The target is a TetR family transcriptional regulator from Pseudomonadota.

Target sequence: MSETIEKASPSKSGDGPGSEHYARLLQGMAHAVAAKGYAETTIADIVREAAVSRRTFYEHFSTKTECLIALYEAASRLALQAVSEAFDPAQPWHAQVEHAMTAYFDYLAQDPVLLRTLFVEILGLGLPGLAVRRRVNDEIANFIQAAINSSGNGDAEGPAVHLTNQMAMTVVGGINELVLQAIEQNRAGDLRELVEPATRLVRAVAAESRR

Starting nanobody, numbered sequentially along the chain: QVQLVESGGGLVQAGGSLRLSCAVSGRTLFLFSMGWFRQAPGKEREFVAGILTDSGSTYVADSAKGRFTISRDNAKNSVYLQMDSLKPEDTALYYCAAILSSSSDAMKNKYQINYWGQGTQVTVSS

Computed backbone of the complex, before any changes:
Amino acid sequence: MSETIEKASPSKSGDGPGSEHYARLLQGMAHAVAAKGYAETTIADIVREAAVSRRTFYEHFSTKTECLIALYEAASRLALQAVSEAFDPAQPWHAQVEHAMTAYFDYLAQDPVLLRTLFVEILGLGLPGLAVRRRVNDEIANFIQAAINSSGNGDAEGPAVHLTNQMAMTVVGGINELVLQAIEQNRAGDLRELVEPATRLVRAVAAESRR
Amino acid sequence: QVQLVESGGGLVQAGGSLRLSCAVSGRTLFLFSMGWFRQAPGKEREFVAGILTDSGSTYVADSAKGRFTISRDNAKNSVYLQMDSLKPEDTALYYCAAILSSSSDAMKNKYQINYWGQGTQVTVSS
Repeated sequence: MSETIEKASPSKSGDGPGSEHYARLLQGMAHAVAAKGYAETTIADIVREAAVSRRTFYEHFSTKTECLIALYEAASRLALQAVSEAFDPAQPWHAQVEHAMTAYFDYLAQDPVLLRTLFVEILGLGLPGLAVRRRVNDEIANFIQAAINSSGNGDAEGPAVHLTNQMAMTVVGGINELVLQAIEQNRAGDLRELVEPATRLVRAVAAESRR
Repeated sequence: QVQLVESGGGLVQAGGSLRLSCAVSGRTLFLFSMGWFRQAPGKEREFVAGILTDSGSTYVADSAKGRFTISRDNAKNSVYLQMDSLKPEDTALYYCAAILSSSSDAMKNKYQINYWGQGTQVTVSS
């Protein structure tokens, strides 16, 4: 189902079976969680989905919680990777925002097996889940801040945008809530419709910082 | 698509020095934490040194501590690994790595790396 996790495997040039098995474990976790939720997922389910042994699981993870957290981090960084590949330093910040939001929601829409992990199950892991979610949100906010603040106005005159980290984090929170609401309302098939309101949000926040 | 191109490898006698370079395409270096990994024949790829995007904090593996220094130049979109006091055990294929994270744990984990270079060979004779 999720080829995105497999394509992000660290080895393209023969790093060996360990890298392939790690990617398959993450994909197996994503599949199992999407099918029956994290609480009902067992290590047996994960290794069956991944087509590896239980011993191979324990070579990489001590617990299924560690596996879910690794999946969450990997999927979150792949979302950032999709956004970063849409980044064009020659484009003004206004256009960057639209390209970034399009890439982000295309990523989420093309790989819906990851949505439950990214937006739902991480919230239920207690303190470890909150800690990793906080770190990922910080990484996303730092990316948004850096990408917008490094972009120019194009040919337009006026002061450069200076987005603060706090306002970038506010944007992250707002977008996450829109996605979570869509999932809760069984509208996960409509995620691309969120491009327009998310783009308006980011542009409005960034424009407020143009002094 | 982001590309990482290593250079500066070669043959050197024990005790010598080399400086590896990694050029990052598309003027995107500022988005990444960067690292160097190495892989000797028959061994797994292992972390050598890294530098975080946000803080600029550096981390060096115990086997290279005090001998290797990582640095970055965002204006040149390049990352460097200065390798001093080289030992035969340092012989390996050295890979540049880029990750969209500010976590040092993630940067050290080969399974979390977003982009890899093709590698440059370092051979320490002696």

All structures and changes in binding described here come from calculation, and none has been measured.

## R27Y and I113N

What happens when the binder takes R27Y in CDR1 and I113N in CDR3? Predicted affinity decreases sharply, and the starting design remains the parent sequence. R27 rests against target P89, while I113 has no steady partner. The candidate cannot be placed reliably on the target, and neither substitution can be blamed alone.

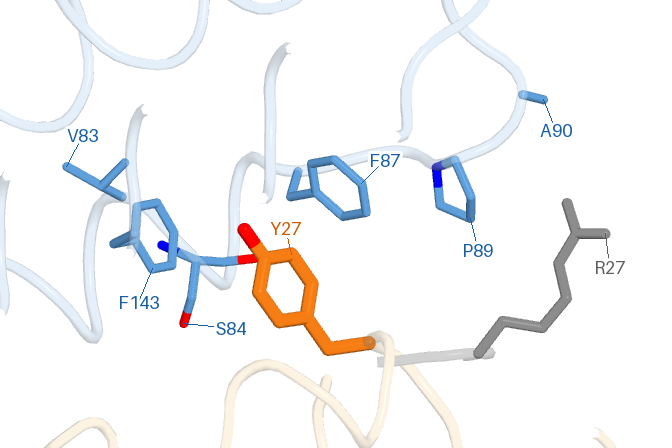
R27Y overlaid on the parent's pose near target F87 and P89, with the old side chain gray, the new one orange and target residues blue. Throughout, dashed lines are the polar contacts of just the one model drawn; a bond that most other predictions lack is treated as absent in the text.

## Y111N

Can asparagine replace the binder's Y111 in CDR3? The calculation strongly disfavors Y111N, so tyrosine stays. Its ring lies against target G18, S19, Y22 and H60, a patch that a small amide probably cannot cover.

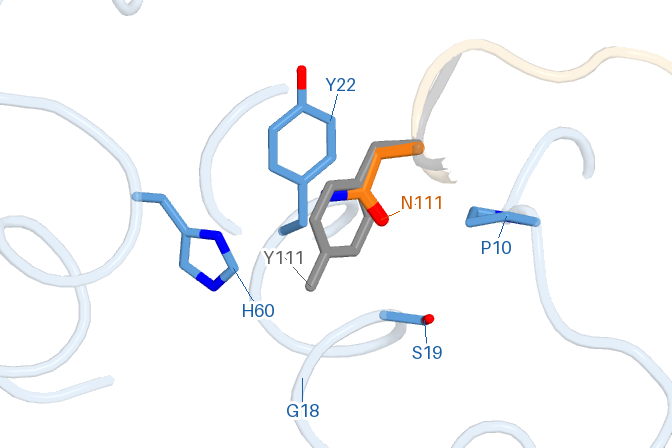
Y111N overlaid on the parent's pose beside target G18, S19, Y22 and H60.

## L100W

What does L100W do in the binder's CDR3? It is predicted to destabilize the complex greatly and is dropped. Leucine fits against target L80, Q81 and F143. Tryptophan is also hydrophobic but may be too bulky, although no dependable structure emerges to show a clash.

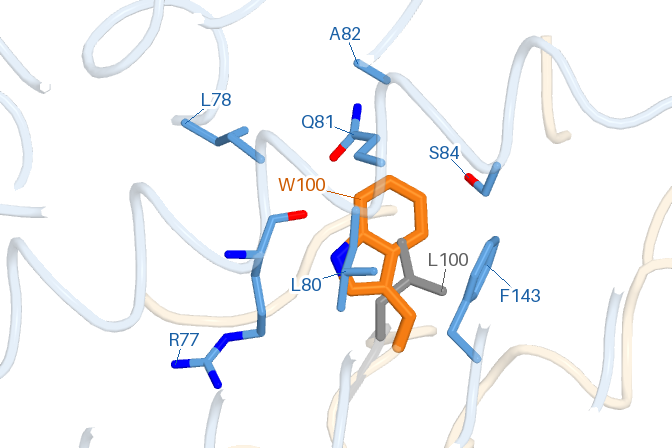
L100W overlaid on the parent's pose near target L80, Q81 and F143.

## L100Q and S102H

How do two polar substitutions in CDR3, L100Q and S102H, fare together? Predicted affinity falls steeply, and neither is kept. Glutamine puts an amide where leucine meets a largely nonpolar surface. The binder's S102 has a backbone hydrogen bond with target E139, but the candidate's placement is too uncertain to say whether it survives.

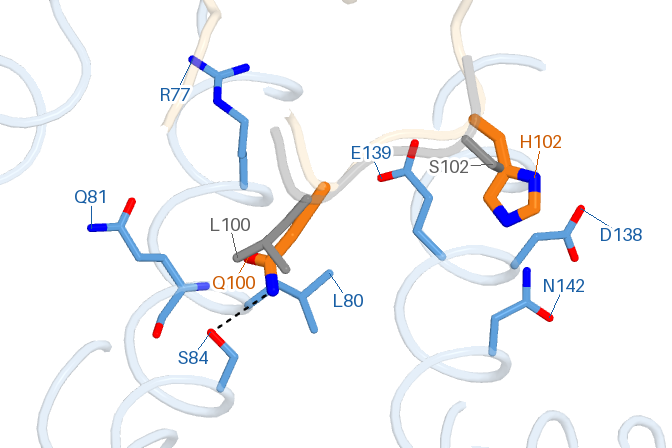
L100Q and S102H with target L80, Q81, E139 and N142.

## I99Q

Does glutamine suit the neighboring CDR3 position? I99Q is heavily disfavored by the calculation and is discarded. Isoleucine leans on target R77. Glutamine could in principle hydrogen bond to arginine, but a branched, nonpolar side chain may support this loop better.

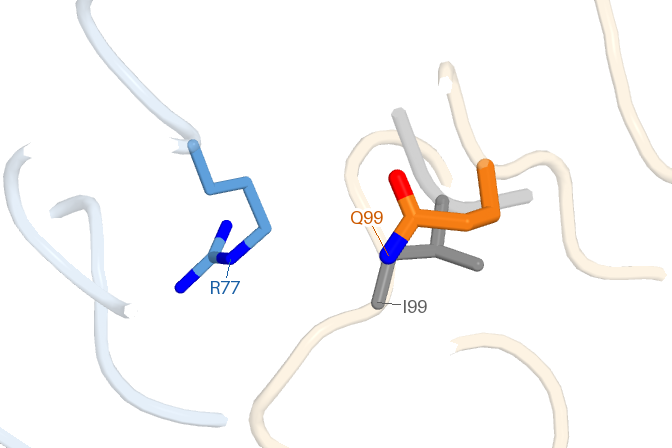
I99Q beside target R77.

## L100G

What if L100G removes the binder's leucine side chain altogether? Predicted affinity decreases greatly, so L100 stays. Glycine leaves nothing to fill the space beside target L80, Q81 and F143, and it may also loosen CDR3.

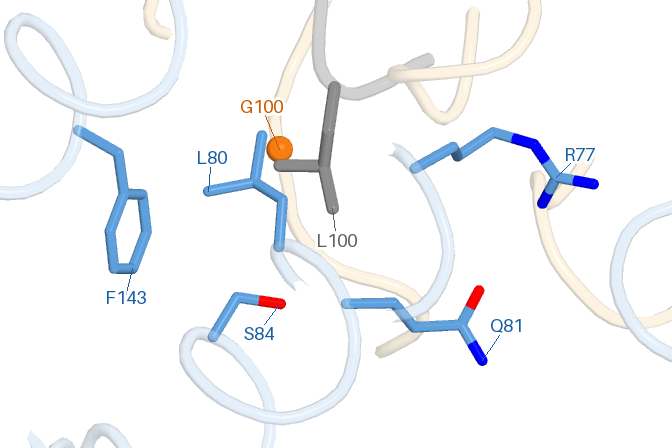
L100G with target L80, Q81 and F143.

## T28S and L100F

What comes of pairing T28S in CDR1 with L100F in CDR3? The pair is predicted to destabilize the complex and is set aside. The binder's T28 only grazes target F87, whereas L100 is well engaged. A rigid aromatic ring may fit the leucine site poorly, but its effect cannot be separated from that of T28S.

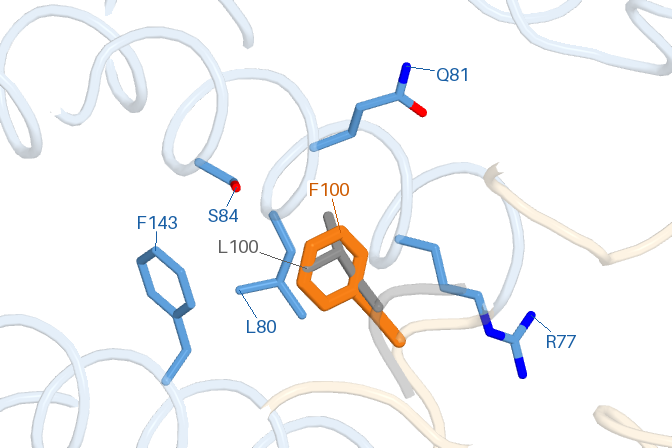
L100F with target L80, Q81 and F143.

## F30L

Can leucine stand in for phenylalanine in CDR1? Predicted affinity decreases with F30L, and the parent sequence stands. The binder's F30 contacts target F87, A146 and S150. Leucine preserves the hydrophobic character, so the ring's size or flat shape probably matters.

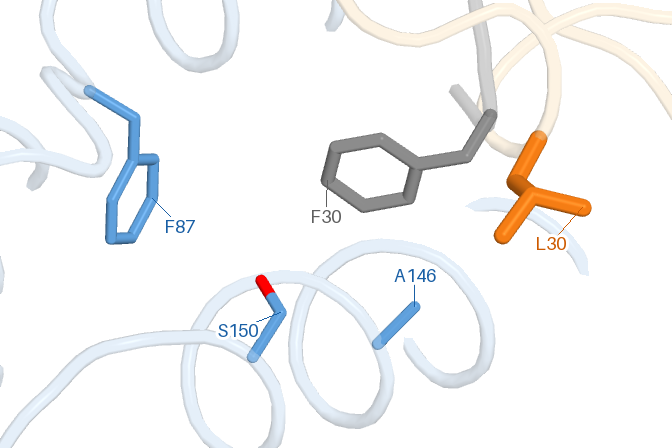
F30L with target F87, A146 and S150.

## Y111L

How does a nonpolar replacement, Y111L, perform in CDR3? The calculation disfavors it, and tyrosine is retained. Like asparagine, leucine yields no trustworthy binding geometry. Together they suggest that the patch around target Y22 and H60 prefers tyrosine's broad ring, and perhaps its hydroxyl.

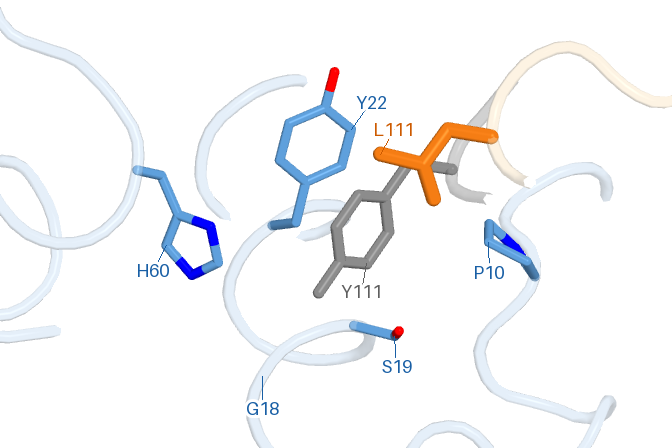
Y111L with target G18, S19, Y22 and H60.

## I99F and Y115I

What follows from changing both ends of CDR3 with I99F and Y115I? Predicted affinity drops sharply, and both are rejected. Phenylalanine adds bulk beside target R77. The binder's Y115 lies against target Q81 and hydrogen bonds to E85, a bond that isoleucine's side chain cannot make. Either substitution could be responsible.

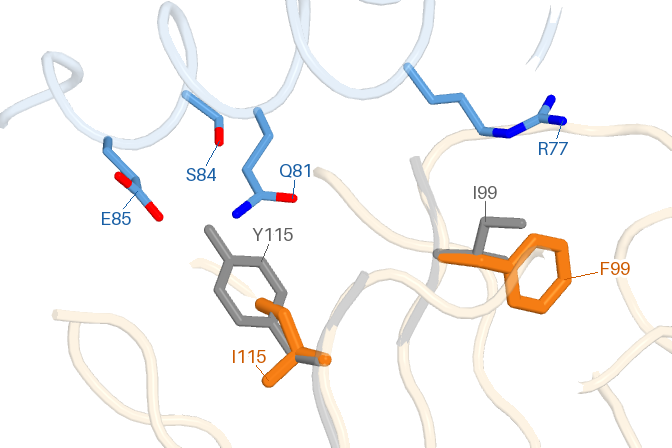
I99F and Y115I overlaid on the parent's pose near target R77, Q81 and E85.

## T28F

How does CDR1 respond to an extra ring from T28F? The substitution is predicted to destabilize the complex, so threonine stays. T28 makes only glancing contact with target F87. Two phenylalanines might stack, but no reliable structure supports that here, and the added bulk may disturb the loop.

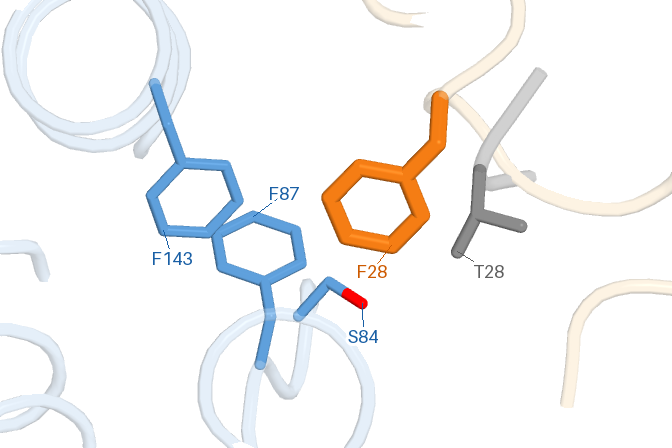
T28F with target S84, F87 and F143.

## Q112N

What is the effect of shortening a CDR3 amide through Q112N? Predicted affinity decreases, and glutamine is kept. The binder's Q112 hydrogen bonds to target R77. Asparagine offers the same group on a chain one carbon shorter, so reach is a likely explanation.

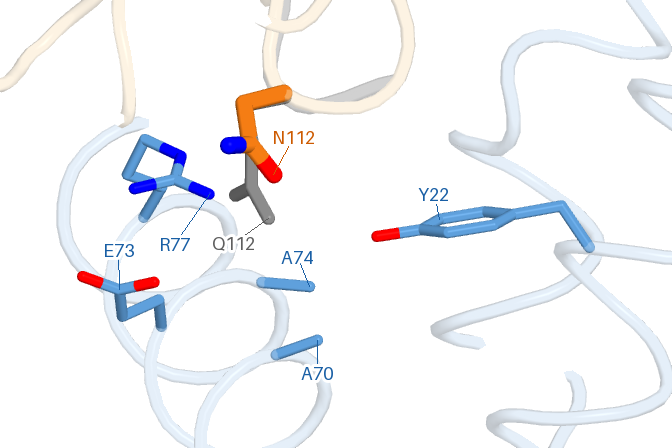
Q112N with target Y22, E73 and R77.

## L52N

What does L52N do in the binder's CDR2? Predicted affinity increases greatly, and this candidate becomes the parent sequence. Neither residue touches the target steadily, so direct contacts do not explain the result. Elsewhere, the binder's L29 now settles against target F87, A146 and A147, which suggests an indirect effect on how CDR1 sits.

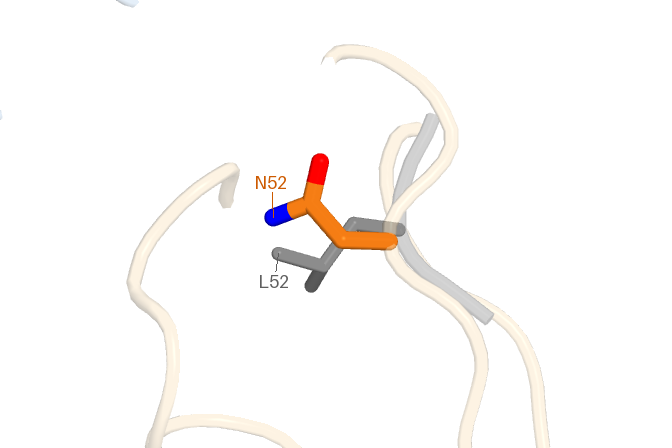
L52N, with no target residue close enough to be drawn.

## L100K and Y111L

How does this parent sequence respond to L100K and Y111L in CDR3? The calculation strongly disfavors the pair, and neither is carried forward. Lysine brings a charge to the leucine site at target L80 and Q81, near the positive R77. Y111L removes the ring beside target Y22 and H60 and is disfavored alone in the earlier parent, so both may contribute.

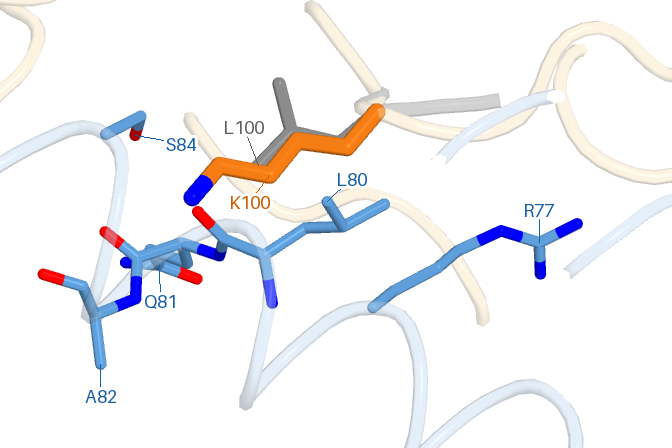
L100K overlaid on the parent's pose near target R77, L80 and Q81.

## L29Q and I99V

What happens when L29Q in CDR1 accompanies I99V in CDR3? They are predicted to stabilize the complex, and both enter the parent sequence. Where L29 sits against target F87, A146 and A147, glutamine only brushes F87, A146 and S150. Valine gives up isoleucine's contact with target R77.

Other binder residues adjust: R27 moves from target P89 to E85, F32 meets target N142, and S101 rests against target E139. Hydrogen bonds from S101 to target R77 and from S102 to target E139 disappear. This mixed exchange does not clearly explain the gain, and neither substitution can take the credit alone.

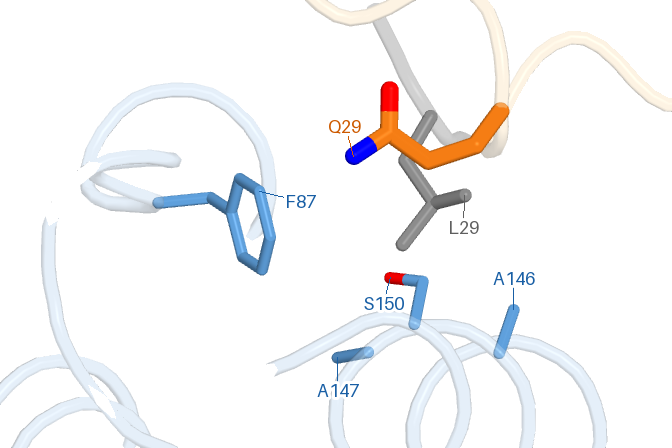
L29Q with target F87, A146, A147 and S150.

## N114P

How does proline fare near the end of CDR3? N114P is favored by the calculation and joins the parent sequence. Asparagine touches target R77 and hydrogen bonds to Q81, whereas proline simply nestles against Q81. The binder's Q29 gains a hydrogen bond to target S150, and Y111 picks up contacts with target G18 and H60. Proline's restricted backbone may hold the loop in a suitable shape.

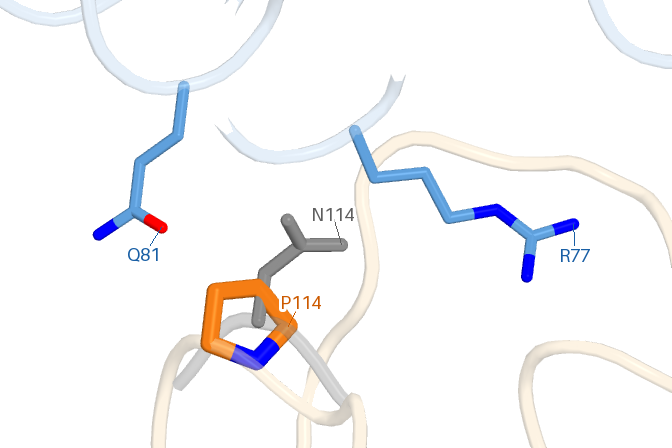
N114P with target R77 and Q81.

## Q29L

What if Q29L returns leucine to CDR1? Predicted affinity decreases sharply, so glutamine stays. Leucine contacts target F87 and S150 but gives up the hydrogen bond to S150. The binder's P114 also loses target Q81, and Y115 loses its hydrogen bond to target E85. In this background, Q29 seems to help position the wider interface.

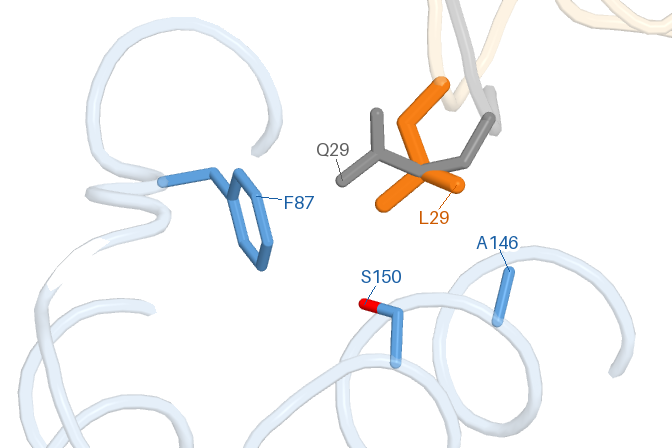
Q29L with target F87, A146 and S150.

## The resulting design

The best design carries L29Q, L52N, I99V and N114P, and its predicted affinity is far higher than that of the starting nanobody.

Its sequence: QVQLVESGGGLVQAGGSLRLSCAVSGRTQFLFSMGWFRQAPGKEREFVAGINTDSGSTYVADSAKGRFTISRDNAKNSVYLQMDSLKPEDTALYYCAAVLSSSSDAMKNKYQIPYWGQGTQVTVSS

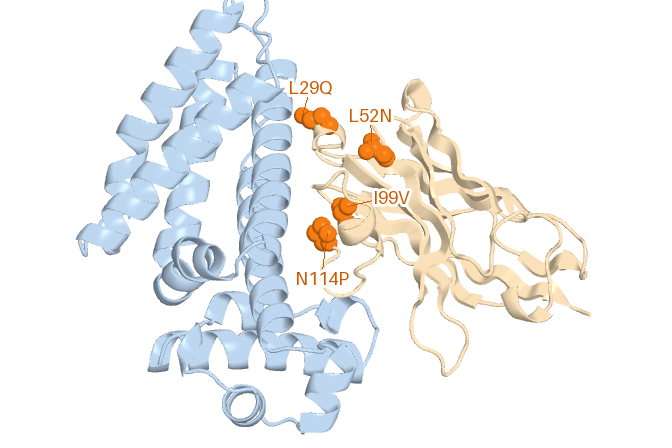
The whole final complex, with the target pale blue, the binder pale orange and side chains that differ from the start as orange spheres.

In this confidently modelled complex, CDR1 and CDR3 carry most of the interface. In CDR1, the predictions favor an aromatic F30 against target F87, F143 and A146, and a polar Q29 bonded to target S150. Alongside them, F32 meets target N142 and F143, and R27 bonds to the target backbone at S84 and F87.

In CDR3, they favor leucine at 100 against target L80 and Q81, tyrosine at 111 against target Y22 and H60, and glutamine at 112, long enough to bond to target Y22, R77 and the A70 backbone. P114 and Y115 cover target Q81, while S101 and Y115 hydrogen bond to target E139 and E85, respectively. Away from direct contact, asparagine is favored at binder position 52, and valine is accepted at 99 in company with Q29.

The predictions argue against making the binder's L100 much larger or smaller, removing the rings at 30 or 111, shortening Q112, placing phenylalanine at 28 or glutamine at 99, and restoring leucine at 29 once its hydrogen bond has formed.